User: The target is the N-acetyltransferase domain of Cellulomonas flavigena mycothiol acetyltransferase: TSMRGALPPAVADDVRALHLTTVRHDGVPPLSEQPLLWLSDQEAPVVHVLAWHAVTGGAQELVGYAQVDVGSSTTARAELVVAPGHRRRGTGRSLLAHAAQEAASIPGRRLHVWAHGDLPAARATAAATGLVVVRELWRMAVDVT

The starting minibinder is: MALDDAEIERLREIGVRILREHARRTGRRRVYVEIVRDRDRPPPWLRYTSWPPGTDILYELPD

Co-folded model of the target and the binder:
């Protein structure tokens, strides 16, 4: 599903829990600070894309999330997270497809997606969906004395 | 096109060399830099940063 505006508090908490679980598993935050602040922001120019998985007993578990910044008319920018146990099973592709639909709501608008940490799962999804690298950032420290 | 491991390592080596040379000139004991490679703007360039070490990749979905 997708929605705009501030997420209902329980849903925002589910996204934060998914994020934190993923940080513990990977050692790298899948969402940067701004998307996390924007979960509860009514005026942020973002679309929230939620991926739910039915569990035993009929309850729903949040297994994927994408935030798509649609504030620019030329480039939509997304960050996404998929639960570690649901990777390489189509959730990432589904999130990207929805993000692409949101980007394409303005003709010619491109979709850019950040992958933090250059993780193997992100590389695999990029290869499977035809994403191409357009920018790389390498941060390092050097002791020189 | 996606970068392979050898290309990534080469870019890292360039960045470390530049970082050490610049730090030597300024007398600093520890320097933080971010190396940026844009697909359409070679060669790679760098800037000082206060952010911790790490790697981030920006992807584009082609038409």

Where do they meet?

Reply: Two binder strands flank the target's Val132 to Val144 stretch. One also pairs with Leu111 to Gly117, and a binder helix lies over Trp138, Val142 and Val144. Residues numbered up to 63 here are the binder's; higher ones are the target's. Every structure and binding effect is computed, not measured. Each step starts from the best design so far, the reference.

User: Would p.Val33Leu improve on the starting design?

Reply: No, it is predicted to be a lateral change. Either strand residue touches target Met140 and shares a backbone hydrogen bond with it, so the extra carbon seems to add little.

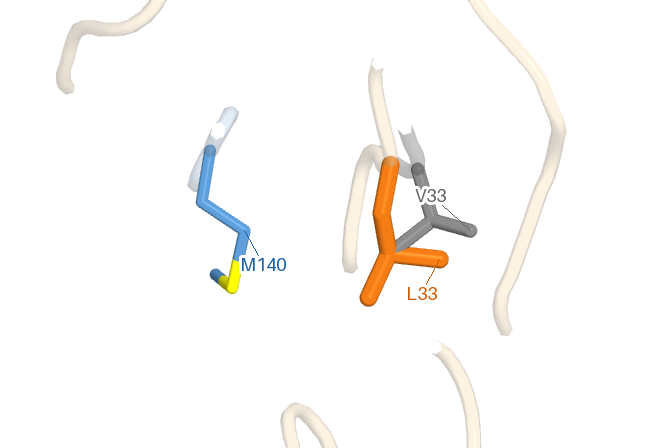
The p.Val33Leu swap beside target Met140, with the old side chain gray, the new one orange and the target blue. These views use one predicted model apiece and draw its polar contacts as dashes; some don't hold up in repeat predictions, and the text doesn't count them.

User: Is p.Arg28Ile/p.Val33Ile/p.Glu34Val/p.Arg37Lys a downgrade?

Reply: Yes, a large predicted downgrade, with no reliable placement on the target. Valine cannot keep Glu34's salt bridge to target Arg139, a plausible cause, though this step isolates no single swap.

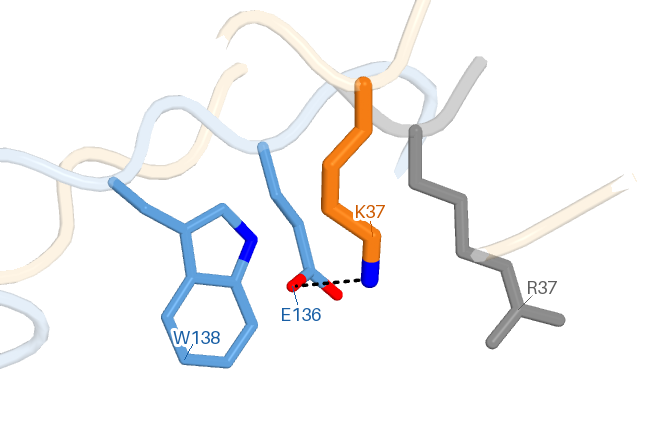
The p.Arg37Lys swap with target Glu136 and Trp138.

User: How does p.Val31Ala alter the interaction?

Reply: The modelled interaction is essentially unaltered. This strand position holds target Val142 through a backbone hydrogen bond, which alanine also makes.

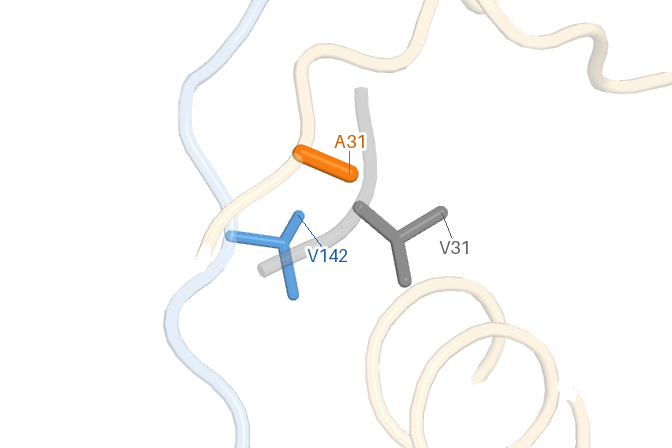
The p.Val31Ala swap with target Val142.

User: Tell me plainly whether p.Asp56Ala helps or harms.

Reply: It greatly harms predicted binding, leaving the binder's position uncertain. On its strand, Asp56 hydrogen-bonds to target His116, pairs with Arg139's charge and touches Trp114 and Leu137. Losing the carboxylate probably removes a polar anchor.

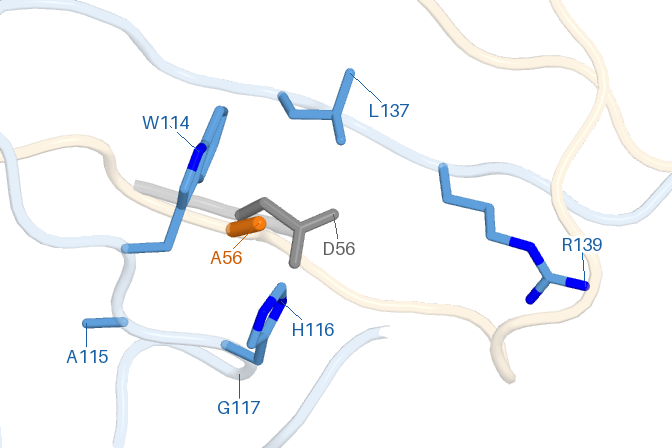
The p.Asp56Ala swap among target Trp114, His116, Leu137 and Arg139.

User: Would p.Arg37Ile improve on the reference?

Reply: No, the two are computed to be about level. Isoleucine keeps the strand's backbone bond to target Glu136 and adds packing against Glu136 and Trp138. Binder Leu3 leaves Trp138, perhaps cancelling the gain.

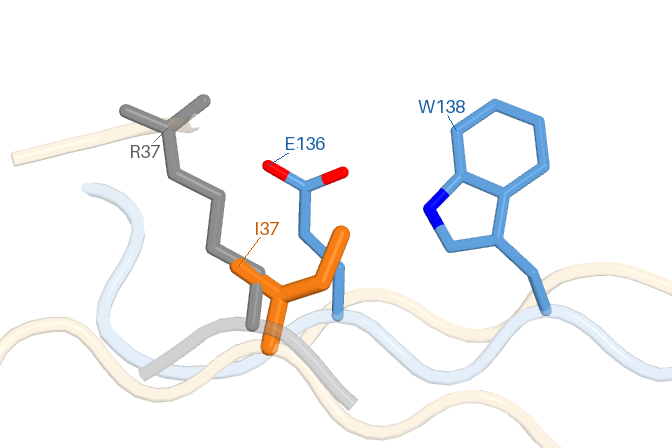
The p.Arg37Ile swap with target Glu136 and Trp138.

User: Should p.Pro52Asp/p.Gly54Asp/p.Leu58His/p.Glu60Met count as a downgrade?

Reply: Yes, a severe one in the prediction, which finds no dependable complex. Methionine cannot replace Glu60's salt bridge to target Arg110, and histidine may fit poorly where Leu58 nestles against Trp114 and Val134. Their individual effects are unresolved.

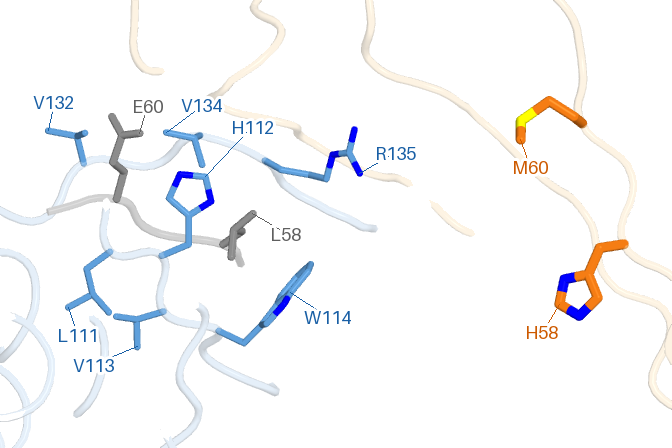
The p.Leu58His/p.Glu60Met swaps laid onto the earlier pose, near target His112, Trp114 and Val134.

User: What does p.Ile8Arg/p.Leu19Met/p.Arg37Ile/p.Arg39Tyr do to the interaction?

Reply: The predicted interaction is enhanced, and all four swaps enter the reference. On the helix, Arg8 keeps contact with target Trp138 and adds a salt bridge to Glu136, while Met19 reaches Met140 and Ala141 as well as Val142. Ile37 again rests against Glu136 and Trp138. In the loop, Tyr39 retains the hold on Val134, adding Val133 contact and a hydrogen bond to Glu136. Broader packing and new partners for Glu136 may outweigh a few contacts lost elsewhere. No swap earns individual credit, and Ile37 alone is neutral.

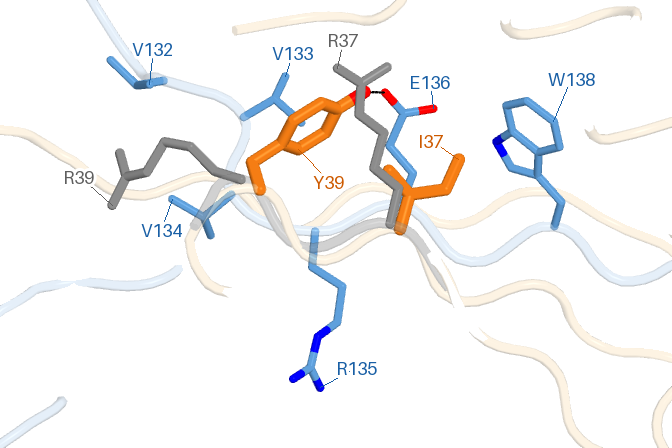
The p.Arg37Ile/p.Arg39Tyr swaps with target Val133, Val134, Glu136 and Trp138.

User: Does p.Glu34Asp/p.Asp38Asn/p.Leu58Val/p.Leu61Asp help or harm?

Reply: It harms modelled binding badly, and no trustworthy arrangement emerges. Asparagine lacks the charge Asp38 offers target Arg135, and aspartate puts a charge where Leu61 meets hydrophobic Leu111 and Leu131. Shortening binder residues 34 and 58 could also contribute.

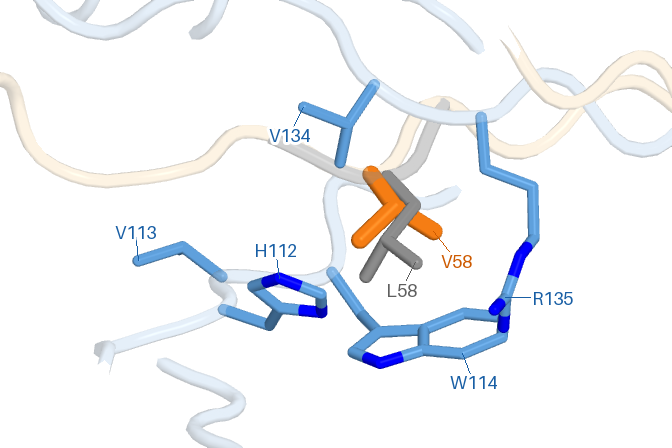
The p.Leu58Val swap with target His112, Trp114, Val134 and Arg135.

User: Would switching to p.Tyr59Lys be an improvement?

Reply: No, a major predicted setback, without a credible bound structure. Tyr59 extends from its strand among target Ala115, Ala126, Leu131, Val132 and Val133, a hydrophobic patch that probably accommodates lysine's charge poorly.

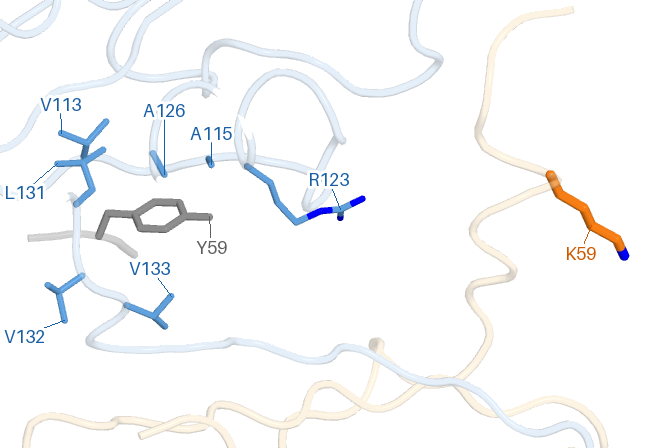
The p.Tyr59Lys swap laid onto the earlier pose, near target Ala115, Ala126, Leu131 and Val133.

User: Is p.Val31Glu/p.Val36Thr/p.Ile37Val/p.Pro52Asp a downgrade from the reference?

Reply: Yes, a computed downgrade. The backbone bonds at these positions persist, and Thr36 still touches target Arg135 and Leu137, but Val37 loses isoleucine's packing against Glu136. These modest changes do not clearly explain the result.

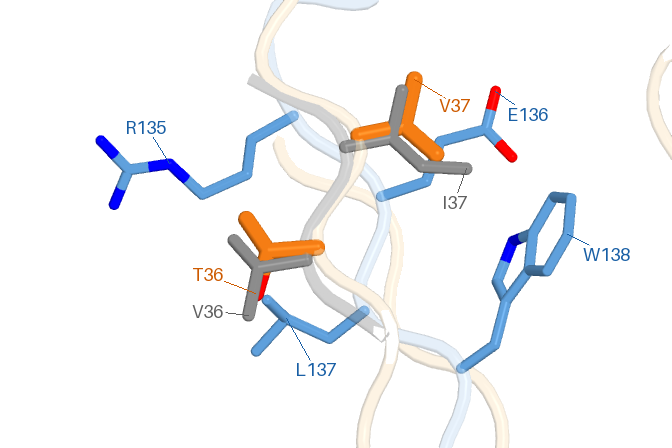
The p.Val36Thr/p.Ile37Val swaps along target Arg135 to Trp138.

User: State how p.Tyr59Val alters the interaction.

Reply: The predicted interaction is sharply diminished. Valine keeps the backbone bond to target Val113 and touches Leu131 and Val133, but misses Ala115, Ala126 and Val132. Taken with the lysine result, this suggests the patch needs a large, uncharged side chain.

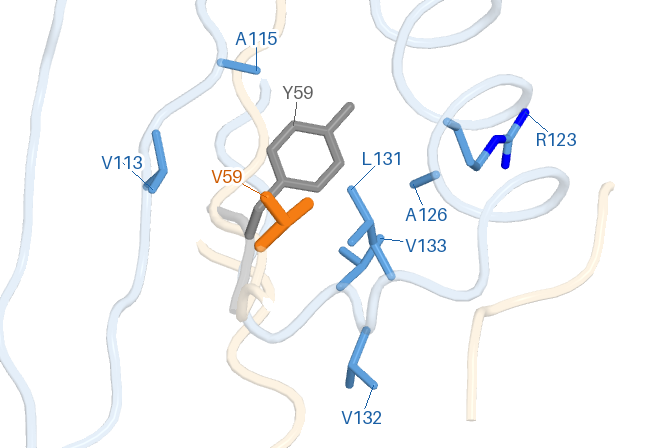
The p.Tyr59Val swap with target Val113, Ala115, Ala126, Leu131 and Val133.

User: Plainly, does p.Pro52Glu help or harm?

Reply: It helps predicted binding greatly and joins the reference. Pro52's backbone hydrogen bond to target Arg139 disappears, Glu52 only grazes that residue, and neighboring Pro53 gains contact with Ala141. The contacts hardly explain so large a gain; a freer loop or longer-range charge attraction might contribute.

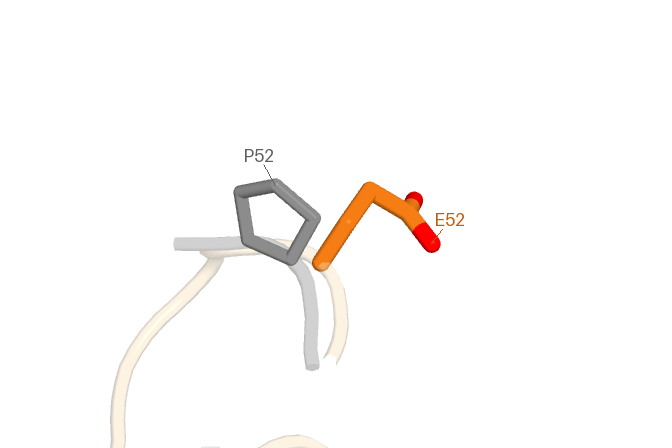
The p.Pro52Glu swap, with no target residue near enough to draw.

User: Would p.Arg8Ile/p.Asp38Glu/p.Trp51Glu/p.Thr55Ile improve our binder?

Reply: No, a large setback is expected. Glu38 keeps the salt bridge to target Arg135, Glu51 adds one to Arg139, and Ile55 reaches Trp138. However, Arg8's bridge to Glu136 goes, as do the Trp51 ring and binder Leu11's contact with Trp138. Those losses may matter more.

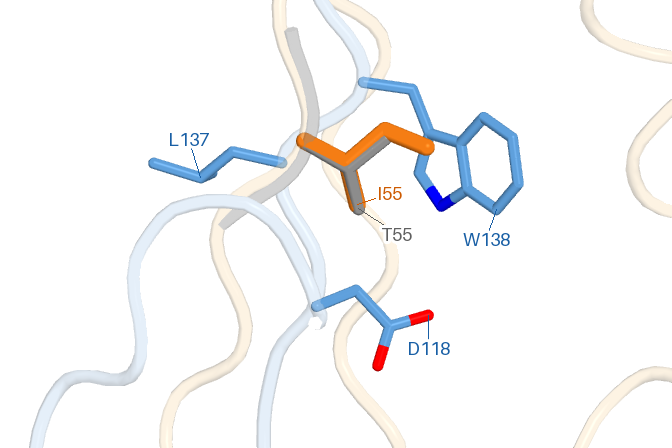
The p.Thr55Ile swap with target Asp118, Leu137 and Trp138.

User: Should we consider p.Glu34Leu a downgrade?

Reply: Yes, a steep predicted downgrade. Leucine still touches target Leu137 but loses both the packing and the salt bridge with Arg139, and binder Pro53 leaves Ala141. This lone swap suggests that the strand needs glutamate's charge here.

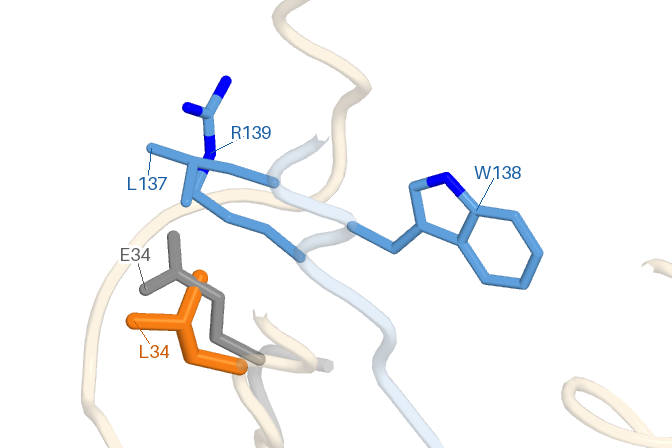
The p.Glu34Leu swap with target Leu137, Trp138 and Arg139.

User: How does p.Arg12Val change the interaction?

Reply: The computed interaction is greatly diminished. Valine keeps this helix position's contact with target Trp138 and adds Met140, while binder Pro53 loses Ala141. The contacts offer no clear explanation, though branched valine generally suits helices less well than arginine.

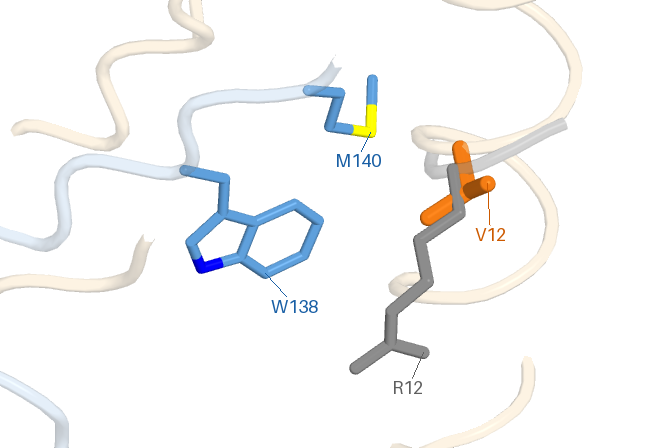
The p.Arg12Val swap with target Trp138 and Met140.

User: Does p.Met19Leu/p.Ala23Ser/p.Gly54Asp/p.Glu60Gln help or harm binding?

Reply: It does severe harm in the prediction, and the binder cannot be placed reliably. Glutamine lacks Glu60's charge for target Arg110, and aspartate may crowd the spot where Gly54 pairs with Arg139's backbone. The helix swaps, facing Met140 to Val144, could share the blame.

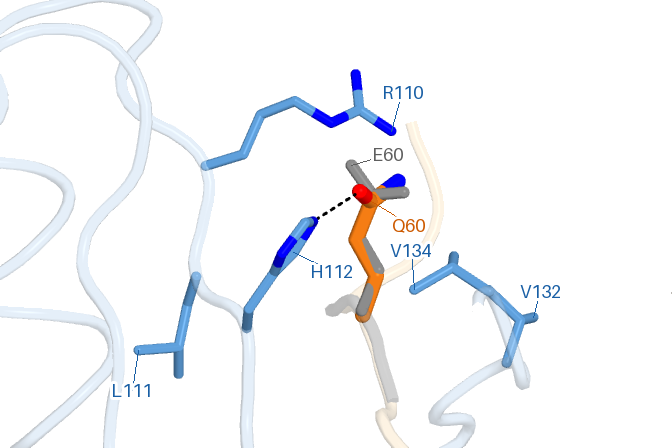
The p.Glu60Gln swap with target Arg110, His112, Val132 and Val134.

User: Would p.Arg8Ala/p.Met19Leu/p.Arg29Lys/p.Glu52Pro improve on the reference?

Reply: No, a large modelled setback. Lys29 keeps the loop's backbone bond to target Val144, but Ala8 loses the Glu136 salt bridge and Leu19 misses Ala141. Pro52 regains its bond to Arg139 yet reverses a favorable swap, probably explaining part of the drop.

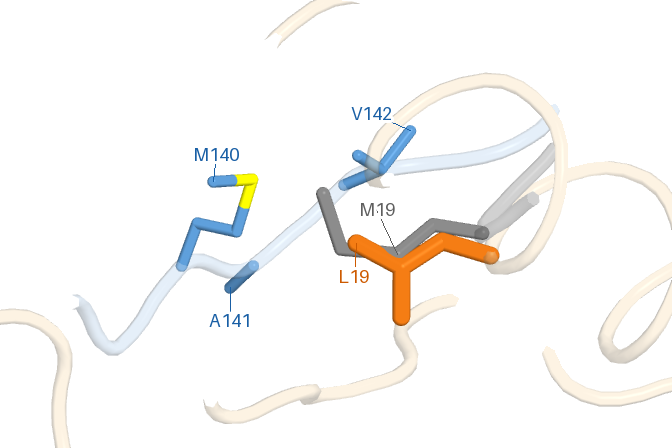
The p.Met19Leu swap with target Met140, Ala141 and Val142.

User: Which design is best overall?

Reply: The one carrying p.Ile8Arg/p.Leu19Met/p.Arg37Ile/p.Arg39Tyr/p.Pro52Glu has a confidently modelled interface and is predicted to bind far better than the start: MALDDAERERLREIGVRIMREHARRTGRRRVYVEIVIDYDRPPPWLRYTSWEPGTDILYELPD

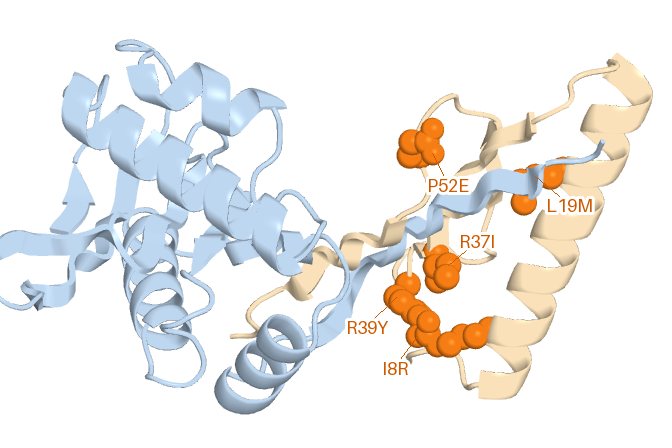
The final complex, with the target pale blue, the binder pale orange and side chains that differ from the start as orange spheres.

User: What does this target want from a binder?

Reply: The predictions favor backbone pairing along its strands, supported by matched side chains. Single swaps give the clearest evidence: binder Glu34 and Asp56 supply negative charge beside target Arg139, and Tyr59 supplies a large ring for the patch around Ala126 and Leu131. Glutamate beats proline at loop position 52, and arginine beats valine at helix position 12, for less certain reasons.

Combined swaps tentatively favor Arg8 and Tyr39 as polar partners for target Glu136, acidic Asp38 and Glu60 facing Arg135 and Arg110, and hydrophobic packing from Met19, Ile37, Leu58 and Leu61. Binder positions 31 and 33 tolerate the modest nonpolar swaps tried singly.

The predictions argue against neutralizing the acids facing target arginines, shrinking or charging Tyr59, or assuming that an added contact means a better binder.